The target is chorismate mutase from Streptomyces, and the sequence shown may be one domain of it: MSERPASAHRAAAGEDPARHGARLHELDGDIIRLIQRRVREDRLLQDARRAAGAARTDLAGENAVLRRYQETLGPAGAQLALLLIGLTRHRDQAPGGRQEQPSHEP
The starting design is a 71-residue minibinder: SEARRRLRRRRYNFVFHYTFSVLALLQPGVSPARLRRVVDRHARRYLGANPDRDAEEIALEVSRAALAEVQ

Predicted starting complex, target first:
Amino acid sequence: MSERPASAHRAAAGEDPARHGARLHELDGDIIRLIQRRVREDRLLQDARRAAGAARTDLAGENAVLRRYQETLGPAGAQLALLLIGLTRHRDQAPGGRQEQPSHEP
Amino acid sequence: SEARRRLRRRRYNFVFHYTFSVLALLQPGVSPARLRRVVDRHARRYLGANPDRDAEEIALEVSRAALAEVQ
């Protein structure tokens, strides 16, 4: 921390690109872990809603998520939120295996 | 058959309603007439290409495509 980089010219614009890359790699691991937690929590929410007799699709709840992501991250955030909701739904229709739907009852 | 027609109508109605609600929320400056046209076009395209896929999954894909068009 008191040491100067070997090349002051390189250090003048900031840190070494490899260090930024390493931090991004770690951040992506955290993001993936949080997404996996979100999927698990969303499934628990859907289970609780079903137990309470709620409709299968919670449009108002999904719209609240979309609004939050767009307000925070802009238009791309809304797109991201749609993908996140889809991850929850796609796991119900496992892409590698046939999902057995026993009935059409609500 | 009549049963297949009813199923297609229910799938379209769900996809349209979901997508329209999303776009109206996220793009309040777009006229309802334009939203209806955009949503209808994408809903018909995706449902026509994917007659056996889950309508909720399709609605999310339609929403992404329709939203990208009006953003």
């Amino acid at each position: 921390m008191s040491e100067r980089p070997a090349s002051a010219h390189r250090a003048a614009a900031g840190e070494d690109p490899a260090r930024h890359g390493a931090r991004l790699h770690e951040l992506d691991g955290d993001i993936i872990r949080l997404i996996q937690r979100r999927v698990r929590e969303d499934r628990l929410l859907q289970d609780a809603r079903r137990a309470a007799g709620a409709a299968r699709t919670d449009l108002a709840g999904e719209n609240a998520v979309l609004r939050r992501y767009q307000e925070t991250l802009g238009p791309a955030g809304a797109q991201l939120a749609l993908l996140l909701i889809g991850l929850t739904r796609h796991r119900d229709q496992a892409p590698g295996g046939r999902q057995e739907q026993p009935s059409h009852e609500p | 058959s009549e049963a297949r027609r009813r199923l297609r109508r229910r799938r379209y109605n769900f996809v349209f309603h979901y997508t329209f609600s999303v776009l109206a929320l996220l793009q309040p400056g777009v006229s309802p007439a334009r939203l209806r046209r955009v949503v209808d076009r994408h809903a018909r395209r995706y449902l026509g290409a994917n007659p056996d896929r889950d309508a909720e999954e399709i609605a999310l894909e339609v929403s992404r495509a329709a939203l990208a068009e009006v953003q």
Every structure here, and every effect on binding, is a computer prediction; nothing was measured at the bench.

We begin with Y18W/L25N, two changes on the binder's helix 1. Our calculations indicate that Y18W/L25N favors complex formation with the target, by a clear margin over the starting design. Y18 rests against the target's T57 and L59 and hydrogen-bonds to E62. W18 keeps all three neighbors but loses that hydrogen bond. At 25, leucine only lies against N63 and R67, whereas asparagine hydrogen-bonds to the backbone of N63 and to R67. A polar side chain probably suits that polar pair better, though the two changes are not separated here. This variant becomes the current lead.

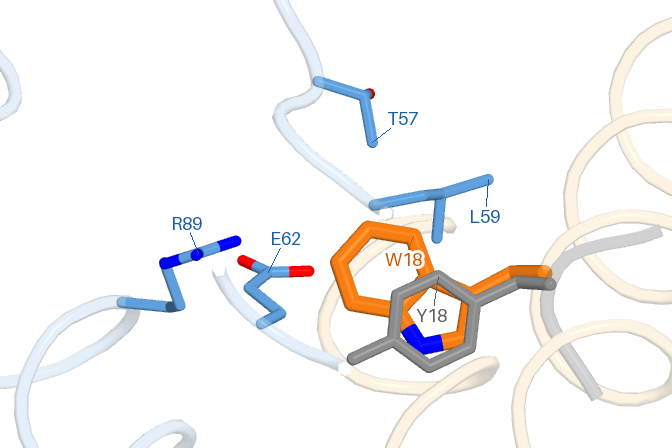
Close-up of Y18W, with the old side chain in gray, the new one in orange and the target's T57, L59, E62 and R89 in blue. The close-ups each come from a single predicted structure, whose polar contacts are dashed; only those that persist from model to model count as bonds in the text.

Next comes H17V/S63V, one change on helix 1 and one on helix 3. H17V/S63V appears to impair binding to the target, and the predicted loss is large. H17 grazes the target's L59, and V17 loses even that. S63 sits against L82, and V63 still does. So the contacts account for little of the drop; all they show is a small loss at 17. The current lead stays.

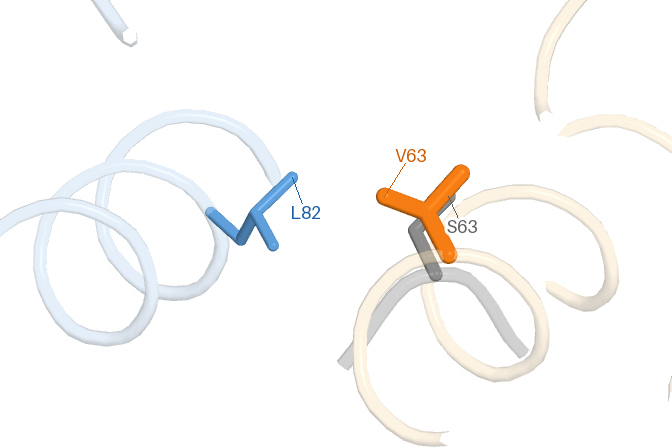
Close-up of S63V, with the target's L82.

Now two loop positions, in Q27K/R53E. The interface with the target after Q27K/R53E is plausibly less stable, a plain step down in the model. Q27 makes only slight contact with the target's Q70, and K27 makes none that lasts. R53 of the binder has no steady partner on the target, and neither does E53, even though its charge is reversed. The contacts don't tell us why the prediction falls. We keep the lead as it was.

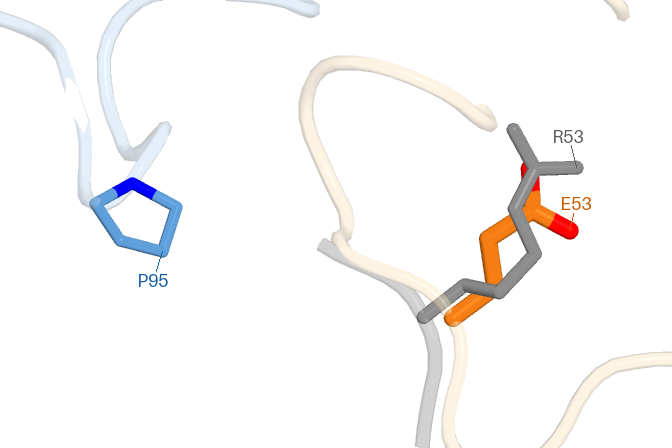
Close-up of R53E, with the target's P95.

The following variant is R10E/Q71I. Carrying R10E/Q71I, the complex with the target appears much less stable than the running best, again by prediction. Position 10, on helix 1, touches nothing on the target before or after. Q71 is the binder's last residue, and its side chain hydrogen-bonds to the backbone of P75 while resting on that proline. I71 keeps the nonpolar contact only. Nearby, the binder's L26 gains A78 and L67 gains Q79, yet the prediction still drops. A likely reason is that isoleucine's side chain cannot hydrogen-bond. The lead is unchanged.

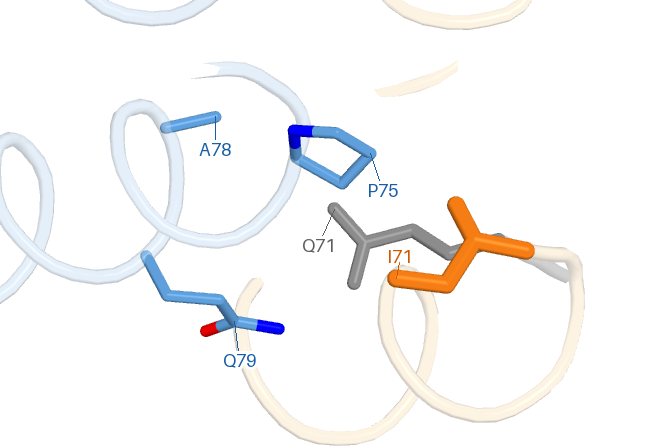
Close-up of Q71I, with the target's P75, A78 and Q79.

We turn to L26I/E56Y, on helix 1 and helix 3. Introducing L26I/E56Y is predicted to lower binding to the target, and by a lot. I26 keeps its backbone hydrogen bond to Q70 and its contact with L66, but no longer lies against Q70's side chain. E56 forms salt bridges with two target arginines, R56 and R89. Y56 offers hydrogen bonds to E62 and R89 instead, and W18 and L67 pick up extra contacts. Giving up a negative charge between two arginines probably costs more than those gains return. The lead stands.

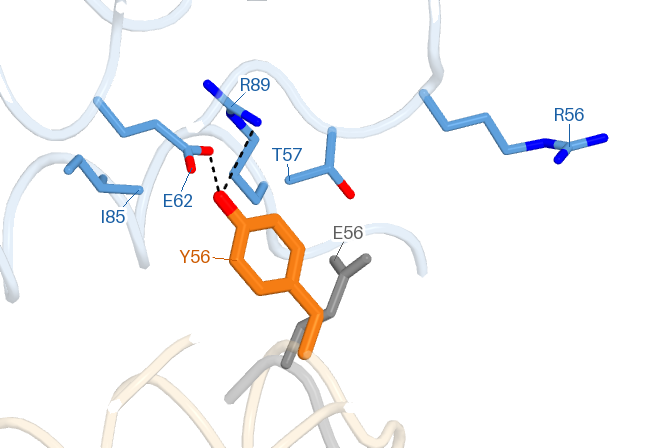
Close-up of E56Y, with the target's R56, T57, E62, I85 and R89.

Here is N25L/L67F, which puts leucine back at 25 and a larger aromatic ring at 67 on helix 3. Our calculations indicate that N25L/L67F strongly disfavors complex formation with the target. In the lead, N25 holds its hydrogen bonds to N63 and R67, while L67 lightly touches A78, Q79 and L82. With both changes, the model cannot settle on a reliable placement, so there are no new contacts to interpret. Losing the polar group at 25 may contribute, but L67F could matter just as much. We return to the lead.

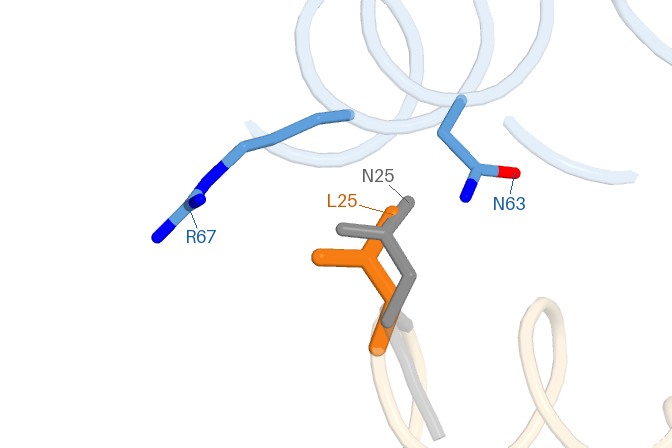
Close-up of N25L, with the target's N63 and R67.

Next is R53N/A68F, pairing the loop residue with one on helix 3. R53N/A68F appears to impair binding to the target, a plain loss in the prediction. Position 53 has no lasting contact with the target as arginine or as asparagine. A68 brushes Q79, and the much larger F68 does no more than that. The added ring finds no new partner, and the contacts give no clear cause for the loss. The lead carries on.

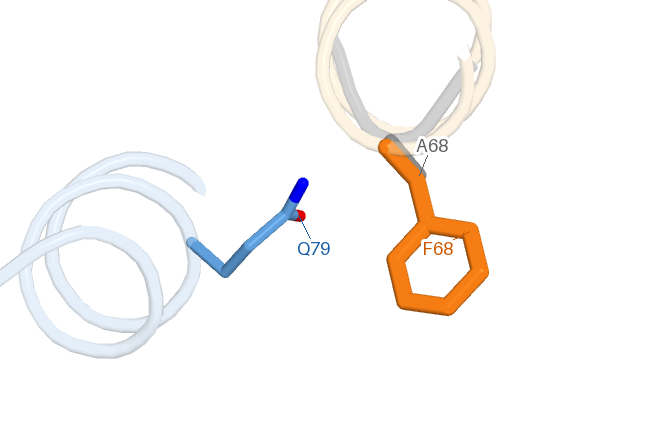
Close-up of A68F, with the target's Q79.

With H17Y/Q71F we revisit helix 1 and the binder's final residue. The interface with the target after H17Y/Q71F is plausibly far less stable. Y17 gives up the slight touch on L59. F71 still rests on P75 but, like isoleucine before it, loses the hydrogen bond to that residue's backbone. L67 gains contact with Q79, while the binder's E56 ends up close to the target's E62, two negative charges side by side. The lost hydrogen bond and that repulsion both plausibly hurt. The current lead remains.

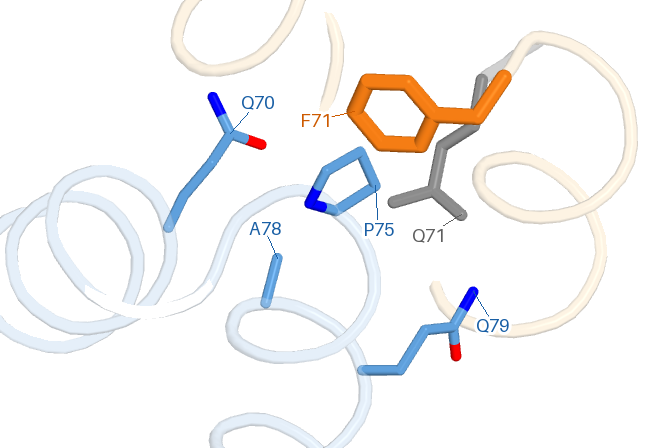
Close-up of Q71F, with the target's Q70, P75, A78 and Q79.

Now a charge reversal on helix 3, in E56R/R64M. Carrying E56R/R64M, the complex with the target appears far less stable than the running best in our model. E56 pairs with the target's R56 and R89. R56 on the binder faces those same two arginines, positive against positive, though its backbone does hydrogen-bond to R89. M64 keeps what R64 had: a backbone hydrogen bond to Q79 and contact with L82 and L83. The charge clash at 56 is the likelier culprit, though the pair was not split. This one is not carried forward.

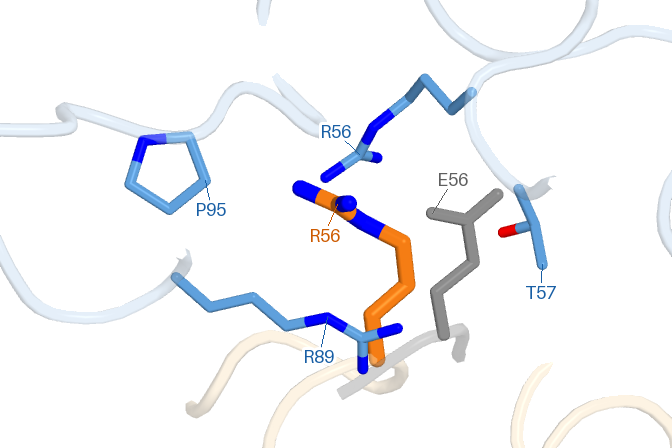
Close-up of E56R, with the target's R56, T57, R89 and P95.

Leucine comes back at 25 in R10Y/N25L, both on helix 1. Introducing R10Y/N25L is predicted to lower binding to the target, plainly rather than drastically. Position 10 stays clear of the target as tyrosine too. L25 still touches N63 but loses the hydrogen bonds to N63 and R67. Elsewhere, W18 loses contact with T57, and S21 loses its hydrogen bond to N63. Leucine's nonpolar side chain probably serves this polar spot less well. The lead holds.

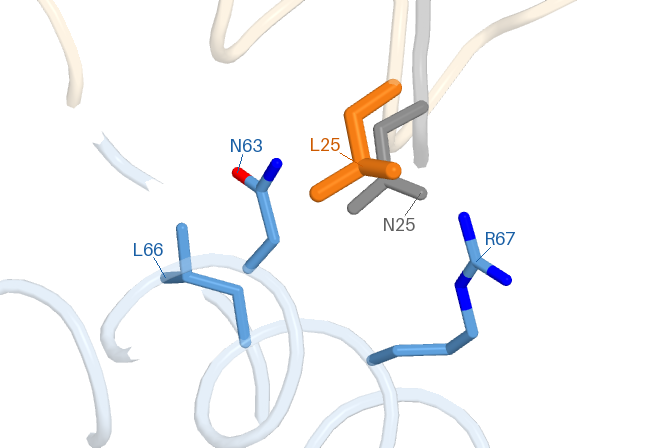
Close-up of N25L, with the target's N63, L66 and R67.

Then we have L26Y/S63F, aromatic rings on helix 1 and helix 3. Our calculations indicate that L26Y/S63F strongly disfavors complex formation with the target. In the lead, L26 lies against L66 and Q70 and its backbone bonds to Q70, while S63 sits against L82. The model gives no trustworthy position for the variant, so we cannot read new contacts. Both side chains grow considerably, and a lack of room is one possible reason. The lead is kept.

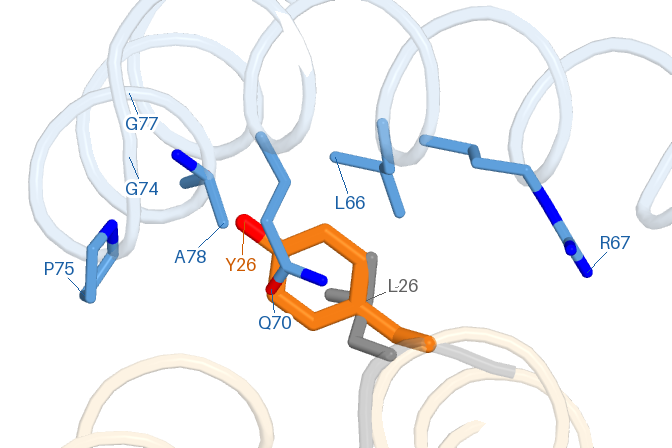
Close-up of L26Y, the variant laid onto the earlier design's pose, with the target's L66, R67, Q70, G74, P75, G77 and A78.

The next variant is R53L/L60F. R53L/L60F appears to impair binding to the target, with a plain predicted loss. L53 in the loop has no steady contact, just like R53. On helix 3, L60 rests on I85, whereas F60 spreads over L82, I85, G86 and R89. So more contact does not bring a better prediction here. The binder's E56 also moves close to the target's E62, and that repulsion may offset the gain. We stay with the lead.

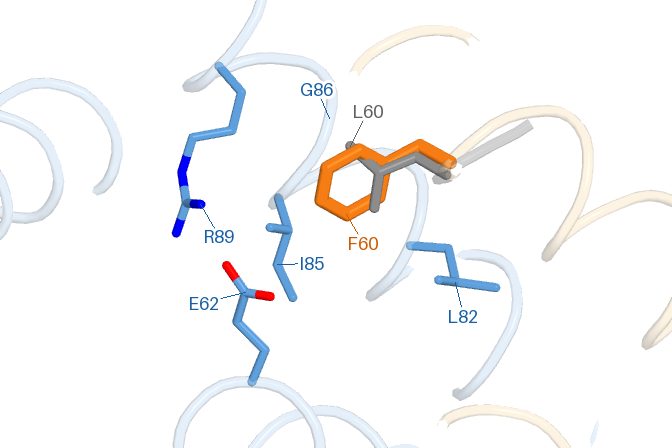
Close-up of L60F, with the target's E62, L82, I85, G86 and R89.

Two helix 3 positions change together in E57T/S63Y. The interface with the target after E57T/S63Y is plausibly far less stable. In the lead, the binder's E57 lies against H90, and S63 against L82. The model finds no dependable arrangement for the changed complex. Threonine is smaller and uncharged, tyrosine much bulkier than serine, and either could be at fault. The lead does not move.

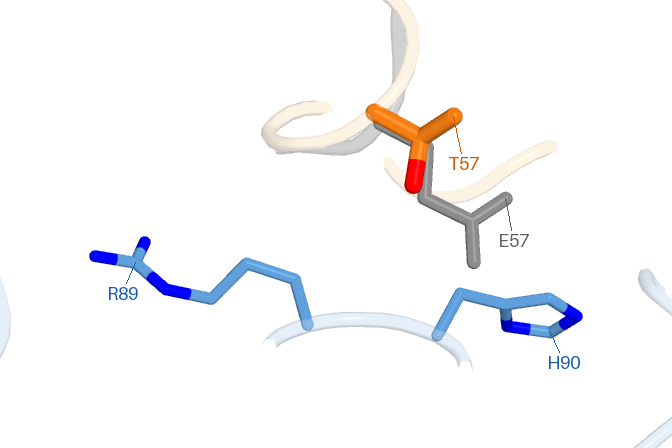
Close-up of E57T, the variant laid onto the earlier design's pose, with the target's R89 and H90.

W18F/S63W shrinks one ring and adds another. Carrying W18F/S63W, the complex with the target appears far less stable than the running best, as computed. W18 touches T57, L59 and E62, and S63 meets L82. Once more the model cannot place the variant with confidence. Phenylalanine has no polar group to offer E62, and tryptophan is far larger than serine, but we cannot say which matters more. The lead survives.

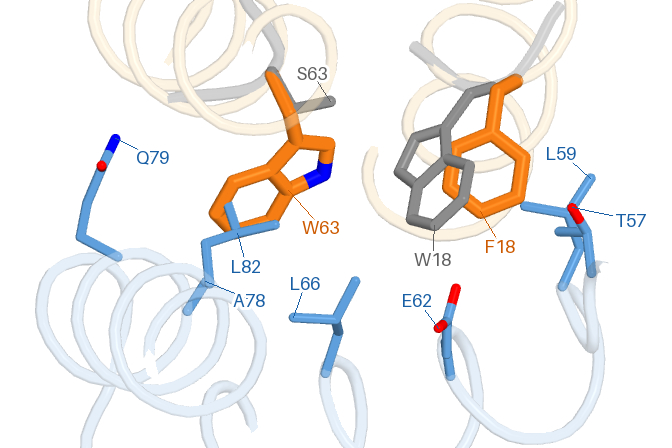
Close-up of W18F and S63W, the variant laid onto the earlier design's pose, with the target's T57, L59, E62, L66, A78, Q79 and L82.

Next, N25T/R64Q, on helix 1 and helix 3. Introducing N25T/R64Q is predicted to lower binding to the target by a wide margin. T25 still touches and hydrogen-bonds to N63, but loses R67. Q64 keeps its backbone bond to Q79 and its contact with L82, but not L83. The binder's E56 also loses its salt bridge with the target's R56. Several small losses may add up. The lead is retained.

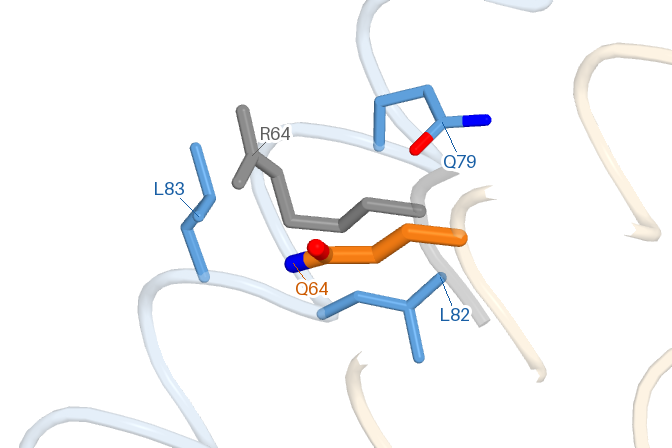
Close-up of R64Q, with the target's Q79, L82 and L83.

We go back to position 18 with W18Y/T19V. Our calculations indicate that W18Y/T19V favors complex formation with the target, a plain gain. Y18 touches T57, L59 and E62 as W18 does, and adds a hydrogen bond to E62. Position 19 has no steady contact with the target either way. The hydroxyl at 18 is a plausible reason, though T19V may contribute in some way the contacts don't show. This variant is the new current lead.

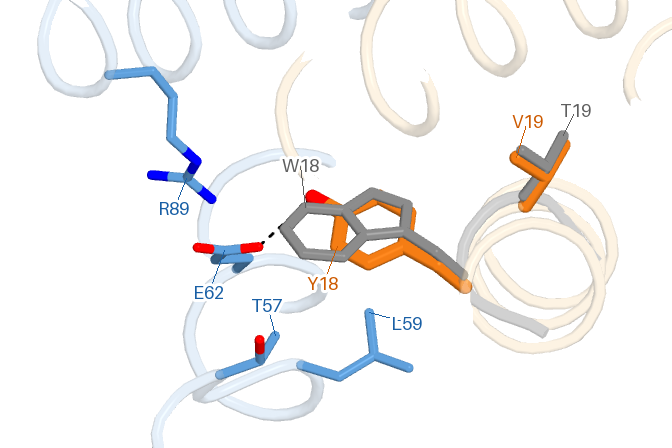
Close-up of W18Y and T19V, with the target's T57, L59, E62 and R89.

On top of it we try H17D/V22Y. H17D/V22Y appears to impair binding to the target, and severely. D17 loses the light touch on L59. Y22 reaches well beyond V22, which meets only L66: it touches L59, E62, N63, L66 and L82 and hydrogen-bonds to E62. But Y18 loses its contact with E62, and S21 its contact with L59. Perhaps the larger ring displaces its neighbors, though the contacts don't explain so big a drop. The lead stays.

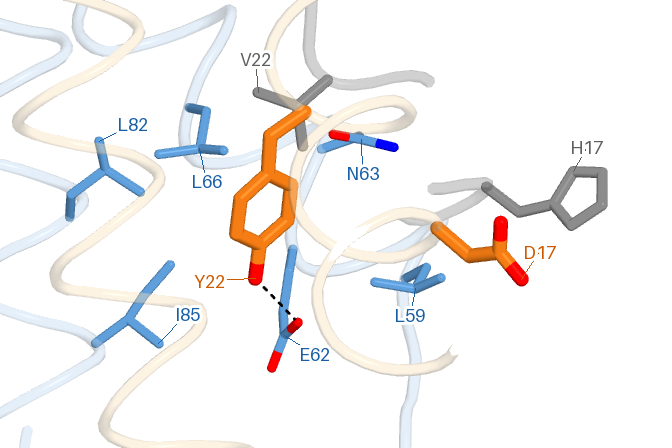
Close-up of V22Y and H17D, with the target's L59, E62, N63, L66, L82 and I85.

So the overall best is the variant from W18Y/T19V. It differs from the starting design by T19V and L25N, and is predicted to bind far better: SEARRRLRRRRYNFVFHYVFSVLANLQPGVSPARLRRVVDRHARRYLGANPDRDAEEIALEVSRAALAEVQ

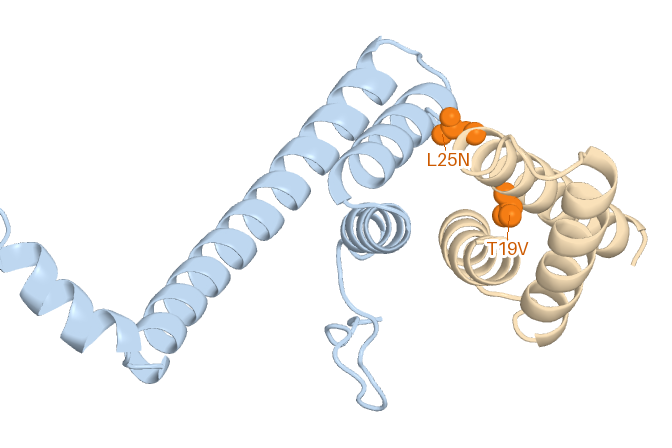
The whole final complex, target in pale blue and binder in pale orange, with the side chains that differ from the start as orange spheres.

What does this target want from a binder? On helix 1, the predictions favor tyrosine at 18, touching T57 and L59 and bonding to E62; tryptophan is workable. They favor asparagine at 25, for N63 and R67, over leucine or threonine. Leucine at 26 and valine at 22 suit the surface around L66, and larger rings there fare badly, always alongside another change.

On helix 3, position 56 wants a negative charge for the target's arginines, so avoid a positive one. Keep glutamate at 57 near H90, leucine at 60 on I85, and arginine at 64. Position 63, facing L82, favors small serine; every larger replacement loses, though never tested alone. At the end of the chain, glutamine at 71 should keep its hydrogen bond to P75's backbone, which nonpolar replacements give up.

Finally, be careful with 17 and 53. Every variant that changes them is predicted to be worse, yet they barely meet the target, and the partner changes leave the cause open.